Scientist: What surface does this minibinder cover on its target, cysteine dioxygenase from Actinomadura?

Colleague: A largely nonpolar patch formed by a short helical stretch, neighboring loops and strand residues. The effects we discuss are computational: structures and outcomes alike are predicted, not measured in an assay.

Scientist: Here is the target: MVPDLTMRGQDDPHGRAVAVRPPTAGQLAARVRELAARPDEWWRLVRFDADRPRNVPLDDETWLTTWLTTWPPGHGGTVHGGVSTLVAGELAVVTITERGVTERPLRANRVRVHGASQALTNPGPAFAVSLHAGVAR

And the starting binder: GKSLIIKLYAKASQFIFDALAGKDSPEDAKNTMDSKMEEFEEKIIEYLSKDDDGEEAEEILKEIMQRIESYFEMFMKLFEAQ

The predicted pose of the binder on its target:
């Protein structure tokens, strides 16, 4: 006699079902686009740091996180996973190849989706501000 | 040098931005900006007068004030676009 209970008796998929799915790239892009269109939700939270890029959290949802980054002139850093948009100043994507280093300017108010990581730098004379969204956790 | 300019610019931007927090209208924000720019100019002059090079200090002050004004105008346009 082989009891079915050994295979199914402890299974409670509804009690442990994943209630939160990861956001899609489109949902992240939509959230960043919404924030960029409503600067009154974040502009008072902007923090300037002359020595390094500064991240400021905006939303801390259970399924996604949003933040802004300020970039002093001539400074750069790596942005991991998710989407980004430039809302003030200048930023460029830094690409390192065997032939050298290239910098490609970002267009303001255009959402960029990056799957892994992306190196950015501020080539301009003023602080830059960017908005970001990513998967929570 | 350039590092000093960036540091003063960051401090000035933060000072003015914090003072603007809570303003409800572009007119109030502009009036606050004008008042704070004058106050901040005095503070920069005092800070720079501790150096021995007053002519370089004036050029640094001018560049900092121009950067802050341009940056603030950009933010005011974002605020008004709502």
């Amino acid at each position: 006699m082989v009891p079915d209970l050994t295979m199914r008796g402890q299974d409670d998929p509804h009690g442990r079902a994943v209630a939160v799915r990861p956001p899609t790239a489109g949902q992240l892009a939509a959230r960043v686009r919404e924030l960029a269109a409503r600067p009154d939700e974040w502009w008072r939270l902007v923090r300037f740091d002359a020595d390094r890029p500064r991240n400021v959290p905006l939303d801390d949802e259970t399924w996604l996180t949003t933040w802004l980054t300020t970039w002093p002139p001539g400074h750069g850093g790596t942005v991991h996973g998710g989407v980004s948009t430039l809302v003030a100043g200048e930023l460029a994507v830094v690409t390192i190849t065997e032939r050298g280093v290239t910098e490609r300017p970002l267009r303001a108010n255009r959402v960029r989706v990056h799957g892994a990581s992306q190196a950015l730098t501020n080539p301009g004379p003023a602080f830059a501000v960017s908005l970001h969204a990513g998967v929570a956790r | 040098g350039k590092s000093l300019i960036i540091k003063l610019y960051a401090k000035a931007s933060q000072f003015i931005f914090d003072a603007l927090a809570g303003k409800d209208s572009p007119e109030d924000a502009k009036n606050t900006m004008d008042s704070k720019m004058e106050e901040f100019e005095e503070k920069i002059i005092e800070y720079l007068s501790k150096d021995d090079d007053g002519e370089e200090a004036e050029e640094i002050l001018k560049e900092i004030m121009q950067r802050i004004e341009s940056y603030f105008e950009m933010f005011m346009k974002l605020f008004e676009a709502q």

The first round is Lys7Met, in binder helix 1, where lysine rests against target Ala50. What happens?

Colleague: It is predicted to destabilize the complex. No reliable pose emerges, so contacts cannot tell us why. The starting binder remains the working design.

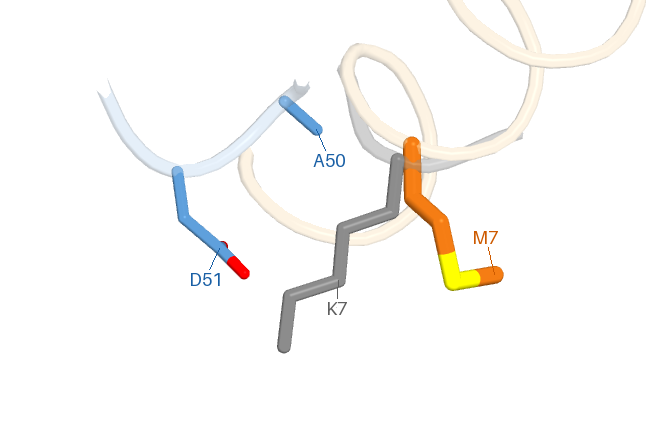
Binder Lys7Met near target Ala50 and Asp51, with the old side chain gray, the new one orange and target residues blue. Only one of the repeated predictions is pictured each time, with dashes for its possible hydrogen bonds; the text counts only contacts that most of the models share.

Scientist: What about Tyr71Phe in helix 3? The tyrosine lies against target Phe48 and Phe127.

Colleague: That is predicted to stabilize the complex, and is carried forward. Phenylalanine keeps those partners and adds target Val129, although binder Asp18 loses its salt bridge to target Arg47. This nonpolar site probably suits a ring without a hydroxyl, which is costly to bury unpaired.

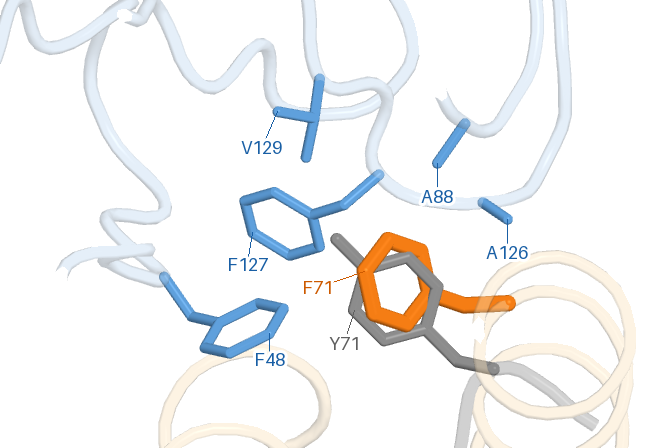
Binder Tyr71Phe with target Phe48, Ala88, Ala126, Phe127 and Val129.

Scientist: And Lys23Leu, where the loop lysine only grazes target Arg44?

Colleague: The prediction is a more stable complex, so leucine stays. It too only grazes Arg44, while binder Ala21 regains contact with that arginine. Removing a positive charge near another may help.

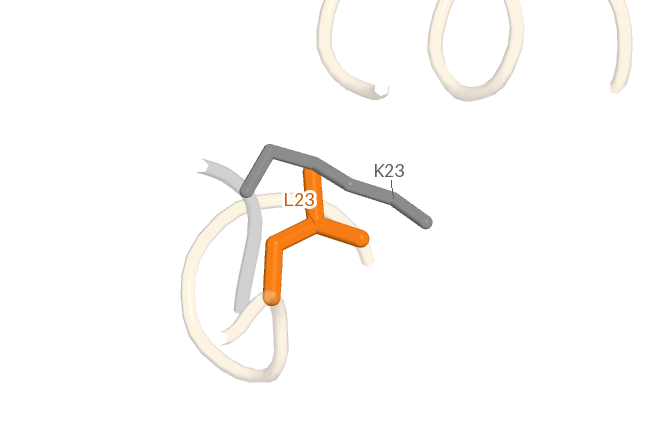
Binder Lys23Leu, with no target residue close enough to draw.

Scientist: Leu78 in helix 3 sits against target Pro39. How does Leu78His fare?

Colleague: Predicted stability is about the same, and we keep leucine. Histidine contacts target Val87 instead and hydrogen-bonds to its backbone, perhaps compensating for the lost proline contact.

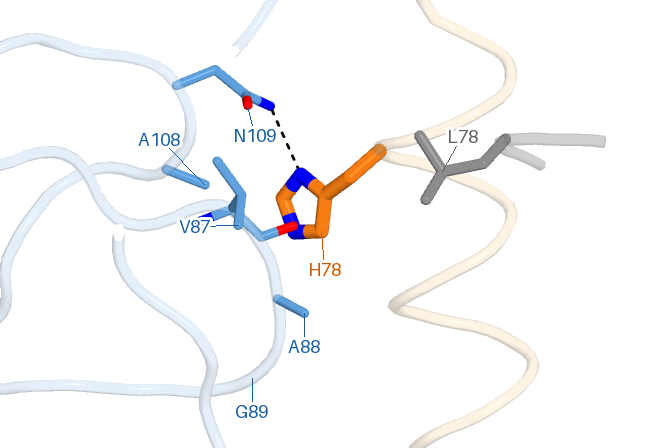
Binder Leu78His with target Val87, Ala88, Gly89, Ala108 and Asn109, the old binder overlaid on the new pose.

Scientist: Now Tyr9Gln in helix 1. The tyrosine touches target Pro73, Ala126 and Phe127, and hydrogen-bonds to the Phe127 backbone.

Colleague: Glutamine is predicted to stabilize the complex and joins the working design. It still touches Phe127 and hydrogen-bonds to the backbone of target Pro125, a bond that binder Arg67 loses. A slim, neutral amide may fit this loop better than a bulky ring.

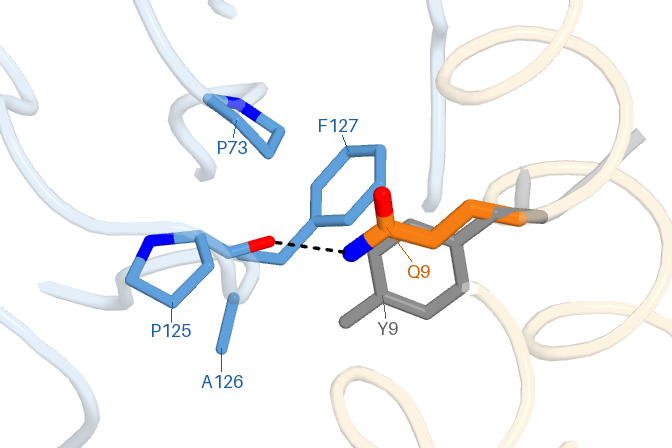
Binder Tyr9Gln with target Pro73, Pro125, Ala126 and Phe127.

Scientist: Take Ala10Leu with Leu23Val. Ala10 nestles against target Phe48, Ala50 and Phe127, while Leu23 skims Arg44.

Colleague: Together they are predicted to destabilize the complex greatly, and neither is kept. There is no trustworthy pose. Leucine could overcrowd the space alanine fills, but the two effects cannot be separated.

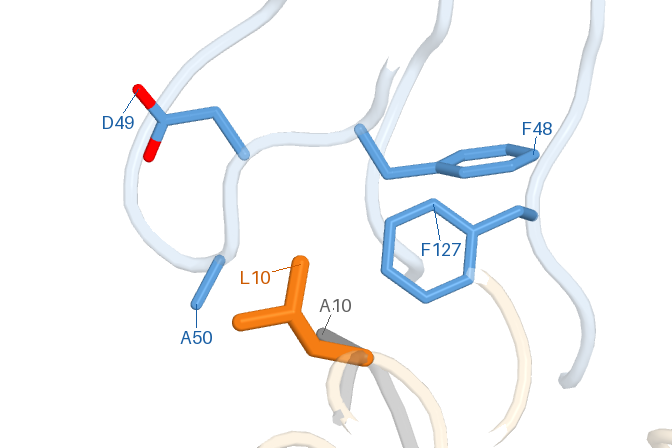
Binder Ala10Leu with target Phe48, Asp49, Ala50 and Phe127.

Scientist: What does Phe17Asp do? That helix 1 ring contacts target Trp43, Arg44, Val46 and Phe48.

Colleague: A large destabilization is predicted, so phenylalanine stays. Aspartate forms a salt bridge with target Arg47, but the pose shifts, and binder Ile6 and Lys7 leave target Ala50. The charge pair apparently cannot replace a ring covering nonpolar surface.

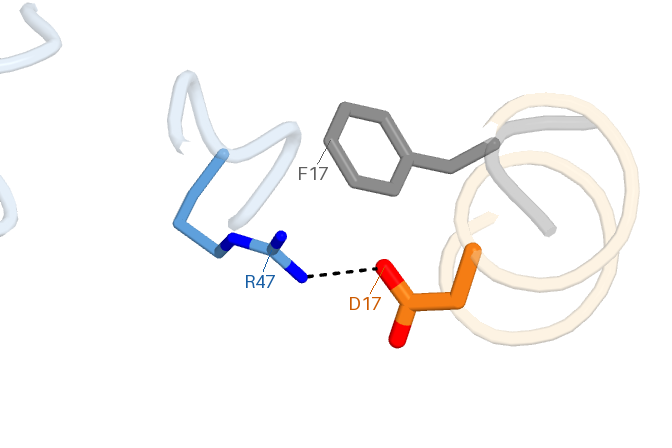
Binder Phe17Asp with target Arg47, the old binder overlaid on the new pose.

Scientist: And Leu20Ile, further along that helix, where leucine leans on target Trp43?

Colleague: It leaves predicted stability essentially unchanged and is not adopted. Isoleucine also meets Trp43, suggesting that either hydrophobic shape serves.

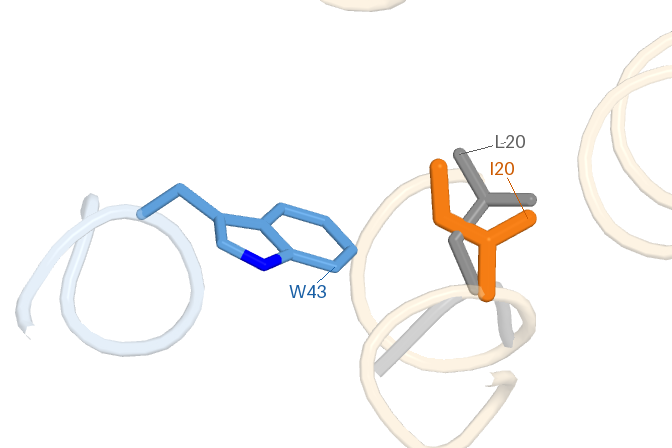
Binder Leu20Ile with target Trp43.

Scientist: Consider Met74Ile with Phe79Ile, both in helix 3. Met74 touches target Gly89, and Phe79 touches Pro39 and Trp43.

Colleague: The pair is predicted to stabilize the complex, and both go forward. Ile74 meets target Ala88, Ile79 keeps Trp43, and binder Gln82 gains a hydrogen bond to the backbone of target Asp40. Compact side chains may let the helix settle better, though neither substitution can be credited alone.

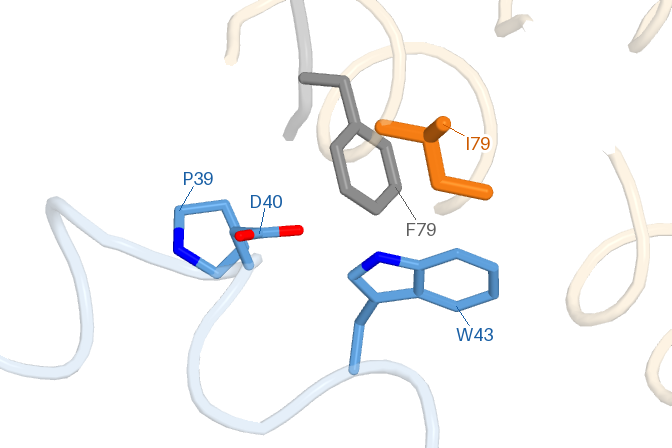
Binder Phe79Ile with target Pro39, Asp40 and Trp43.

Scientist: What of Ala21Ser, in helix 1? Alanine currently contacts target Trp43.

Colleague: The complex is predicted to be about as stable, so alanine remains. Residue 21 now hydrogen-bonds to target Arg44 through its own backbone, which requires no serine hydroxyl.

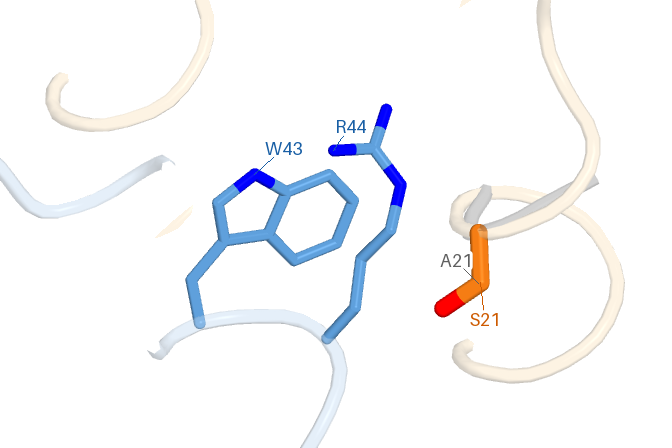
Binder Ala21Ser with target Trp43 and Arg44.

Scientist: Suppose Leu78His is made on this working design, with leucine still against target Pro39.

Colleague: Here it is predicted to destabilize the complex and is dropped. Histidine stays by Pro39 without the Val87 hydrogen bond, and binder Gln82 loses its bond to the target Asp40 backbone. With positions 9, 74 and 79 changed, histidine seems to find no compensation for its polarity.

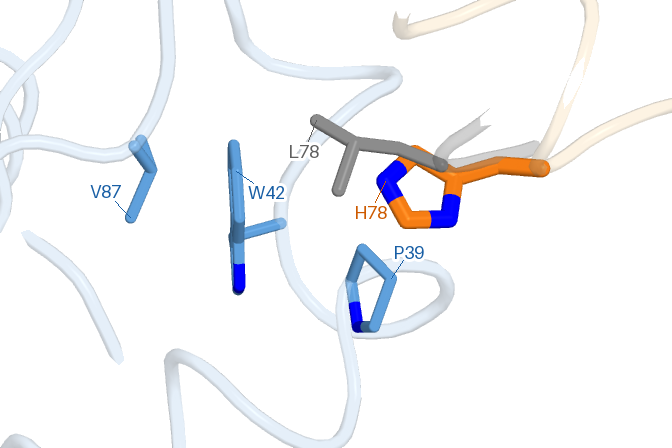
Binder Leu78His with target Pro39, Trp42 and Val87.

Scientist: How about Lys7Arg with Leu78Thr? The old residues touch target Ala50 and Pro39, respectively.

Colleague: They are predicted to destabilize the complex severely, and both are discarded. Arginine keeps Ala50, but threonine makes no lasting target contact, and the Gln82 bond to Asp40 again disappears. Threonine may be too short, though arginine could share the blame.

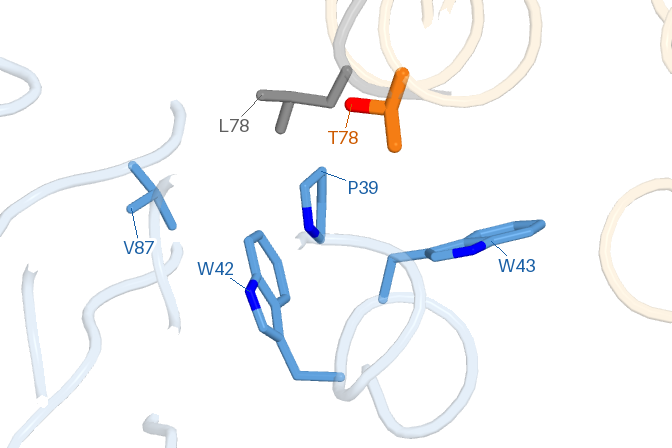
Binder Leu78Thr with target Pro39, Trp42, Trp43 and Val87.

Scientist: And Ser13Ala with Leu78His? Ser13, in helix 1, lies against target Phe48, and Leu78 against Pro39.

Colleague: Predicted stability falls sharply, so the working design stands. Alanine retains Phe48 and histidine touches Pro39 and Asp40, but the pose moves. Histidine alone costs less on this same design, suggesting that losing serine adds to the damage, at least in combination.

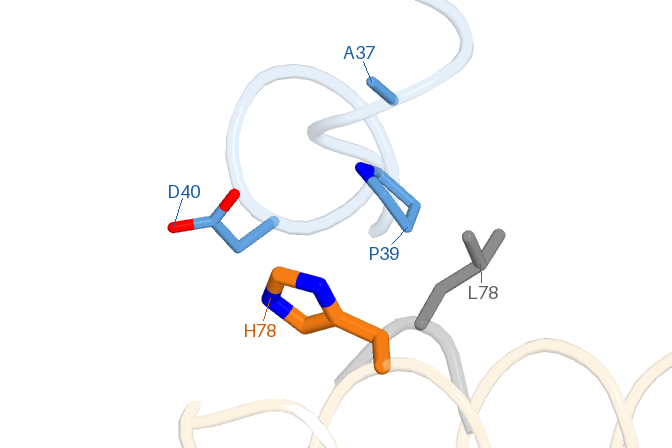
Binder Leu78His with target Ala37, Pro39 and Asp40, the old binder overlaid on the new pose.

Scientist: Gln9 touches target Phe127 and hydrogen-bonds to the Pro125 backbone. What does Gln9Lys give?

Colleague: A strongly destabilized complex is the prediction, so glutamine is retained. No dependable pose remains to inspect. Since tyrosine and glutamine both fit, this site may be intolerant of positive charge.

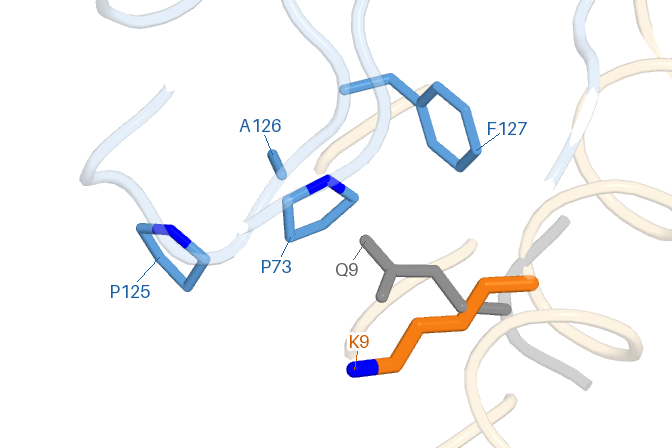
Binder Gln9Lys with target Pro73, Pro125, Ala126 and Phe127.

Scientist: And Gln82Asn at the binder's tail? Glutamine contacts target Pro39 and Asp40, bonding to the latter's backbone.

Colleague: There is little predicted difference, and glutamine stays. The shorter asparagine keeps both partners without the hydrogen bond, so that bond alone seems to matter little.

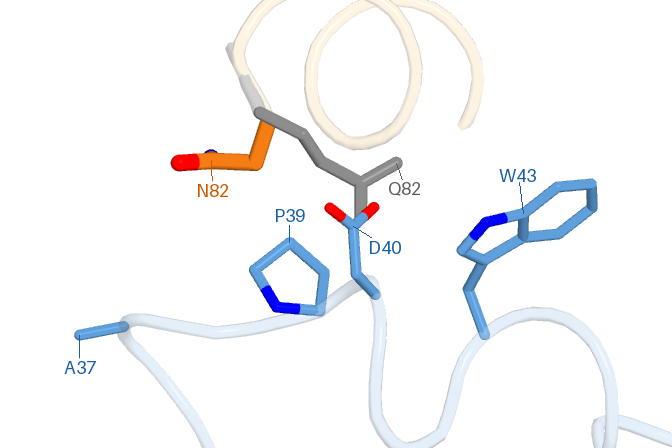
Binder Gln82Asn with target Ala37, Pro39, Asp40 and Trp43.

Scientist: What about Ala29Ile in helix 2, where alanine has no persistent target contact?

Colleague: It is predicted to stabilize the complex and enters the working design. Isoleucine only brushes target Trp43, but binder Asp24 gains a salt bridge to target Arg44, the Leu23 backbone bonds to that arginine, and Gln82 adds a bond to Asp40. Some nonpolar contacts are lost. The benefit may be indirect, through positioning the nearby binder loop.

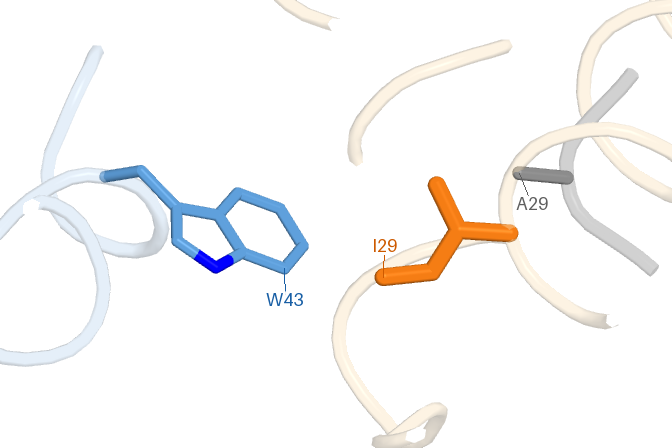
Binder Ala29Ile with target Trp43.

Scientist: And Phe75Tyr in helix 3, where the ring rests on target Trp43?

Colleague: This substitution is predicted to destabilize the complex and is left out. Tyrosine additionally reaches target Val46, Ala88 and Val129, but binder Phe71 loses Ala88, and hydrogen bonds from Ala21 and Gln82 disappear. Its hydroxyl probably sits poorly among nonpolar groups, despite the wider contact.

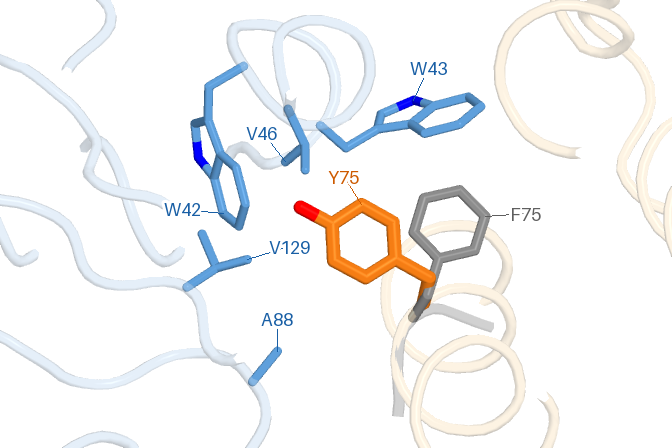
Binder Phe75Tyr with target Trp42, Trp43, Val46, Ala88 and Val129.

Scientist: Which design comes out best overall?

Colleague: The one carrying Tyr9Gln, Lys23Leu, Ala29Ile, Tyr71Phe, Met74Ile and Phe79Ile. Its complex is predicted to be far more stable than the starting one, with a confidently modelled interface.

Its sequence is: GKSLIIKLQAKASQFIFDALAGLDSPEDIKNTMDSKMEEFEEKIIEYLSKDDDGEEAEEILKEIMQRIESFFEIFMKLIEAQ

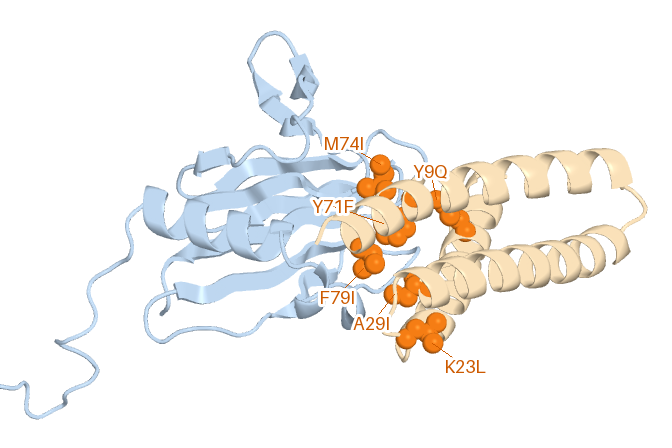
The final complex, with the target pale blue, the binder pale orange and side chains differing from the start as orange spheres.

Scientist: So what does this target want from a binder?

Colleague: The predictions favor nonpolar cover for target Trp43, Phe48 and Phe127. Binder Phe17, Phe71 and Phe75 supply the rings, supported by aliphatic side chains at 20, 74 and 79, with Leu78 best retained. They favor neutral glutamine at 9 for the target's Pro125 backbone, lysine at 7 and, more tentatively, small Ala10 and Ser13. At the rim, they favor Leu23 and Ile29, with Asp24 pairing with target Arg44.

They disfavor hydroxyls on rings 71 and 75, aspartate at 17, lysine at 9 and methionine at 7. Polar residues at 78 bring no predicted gain, and a new salt bridge is a poor trade for the nonpolar core.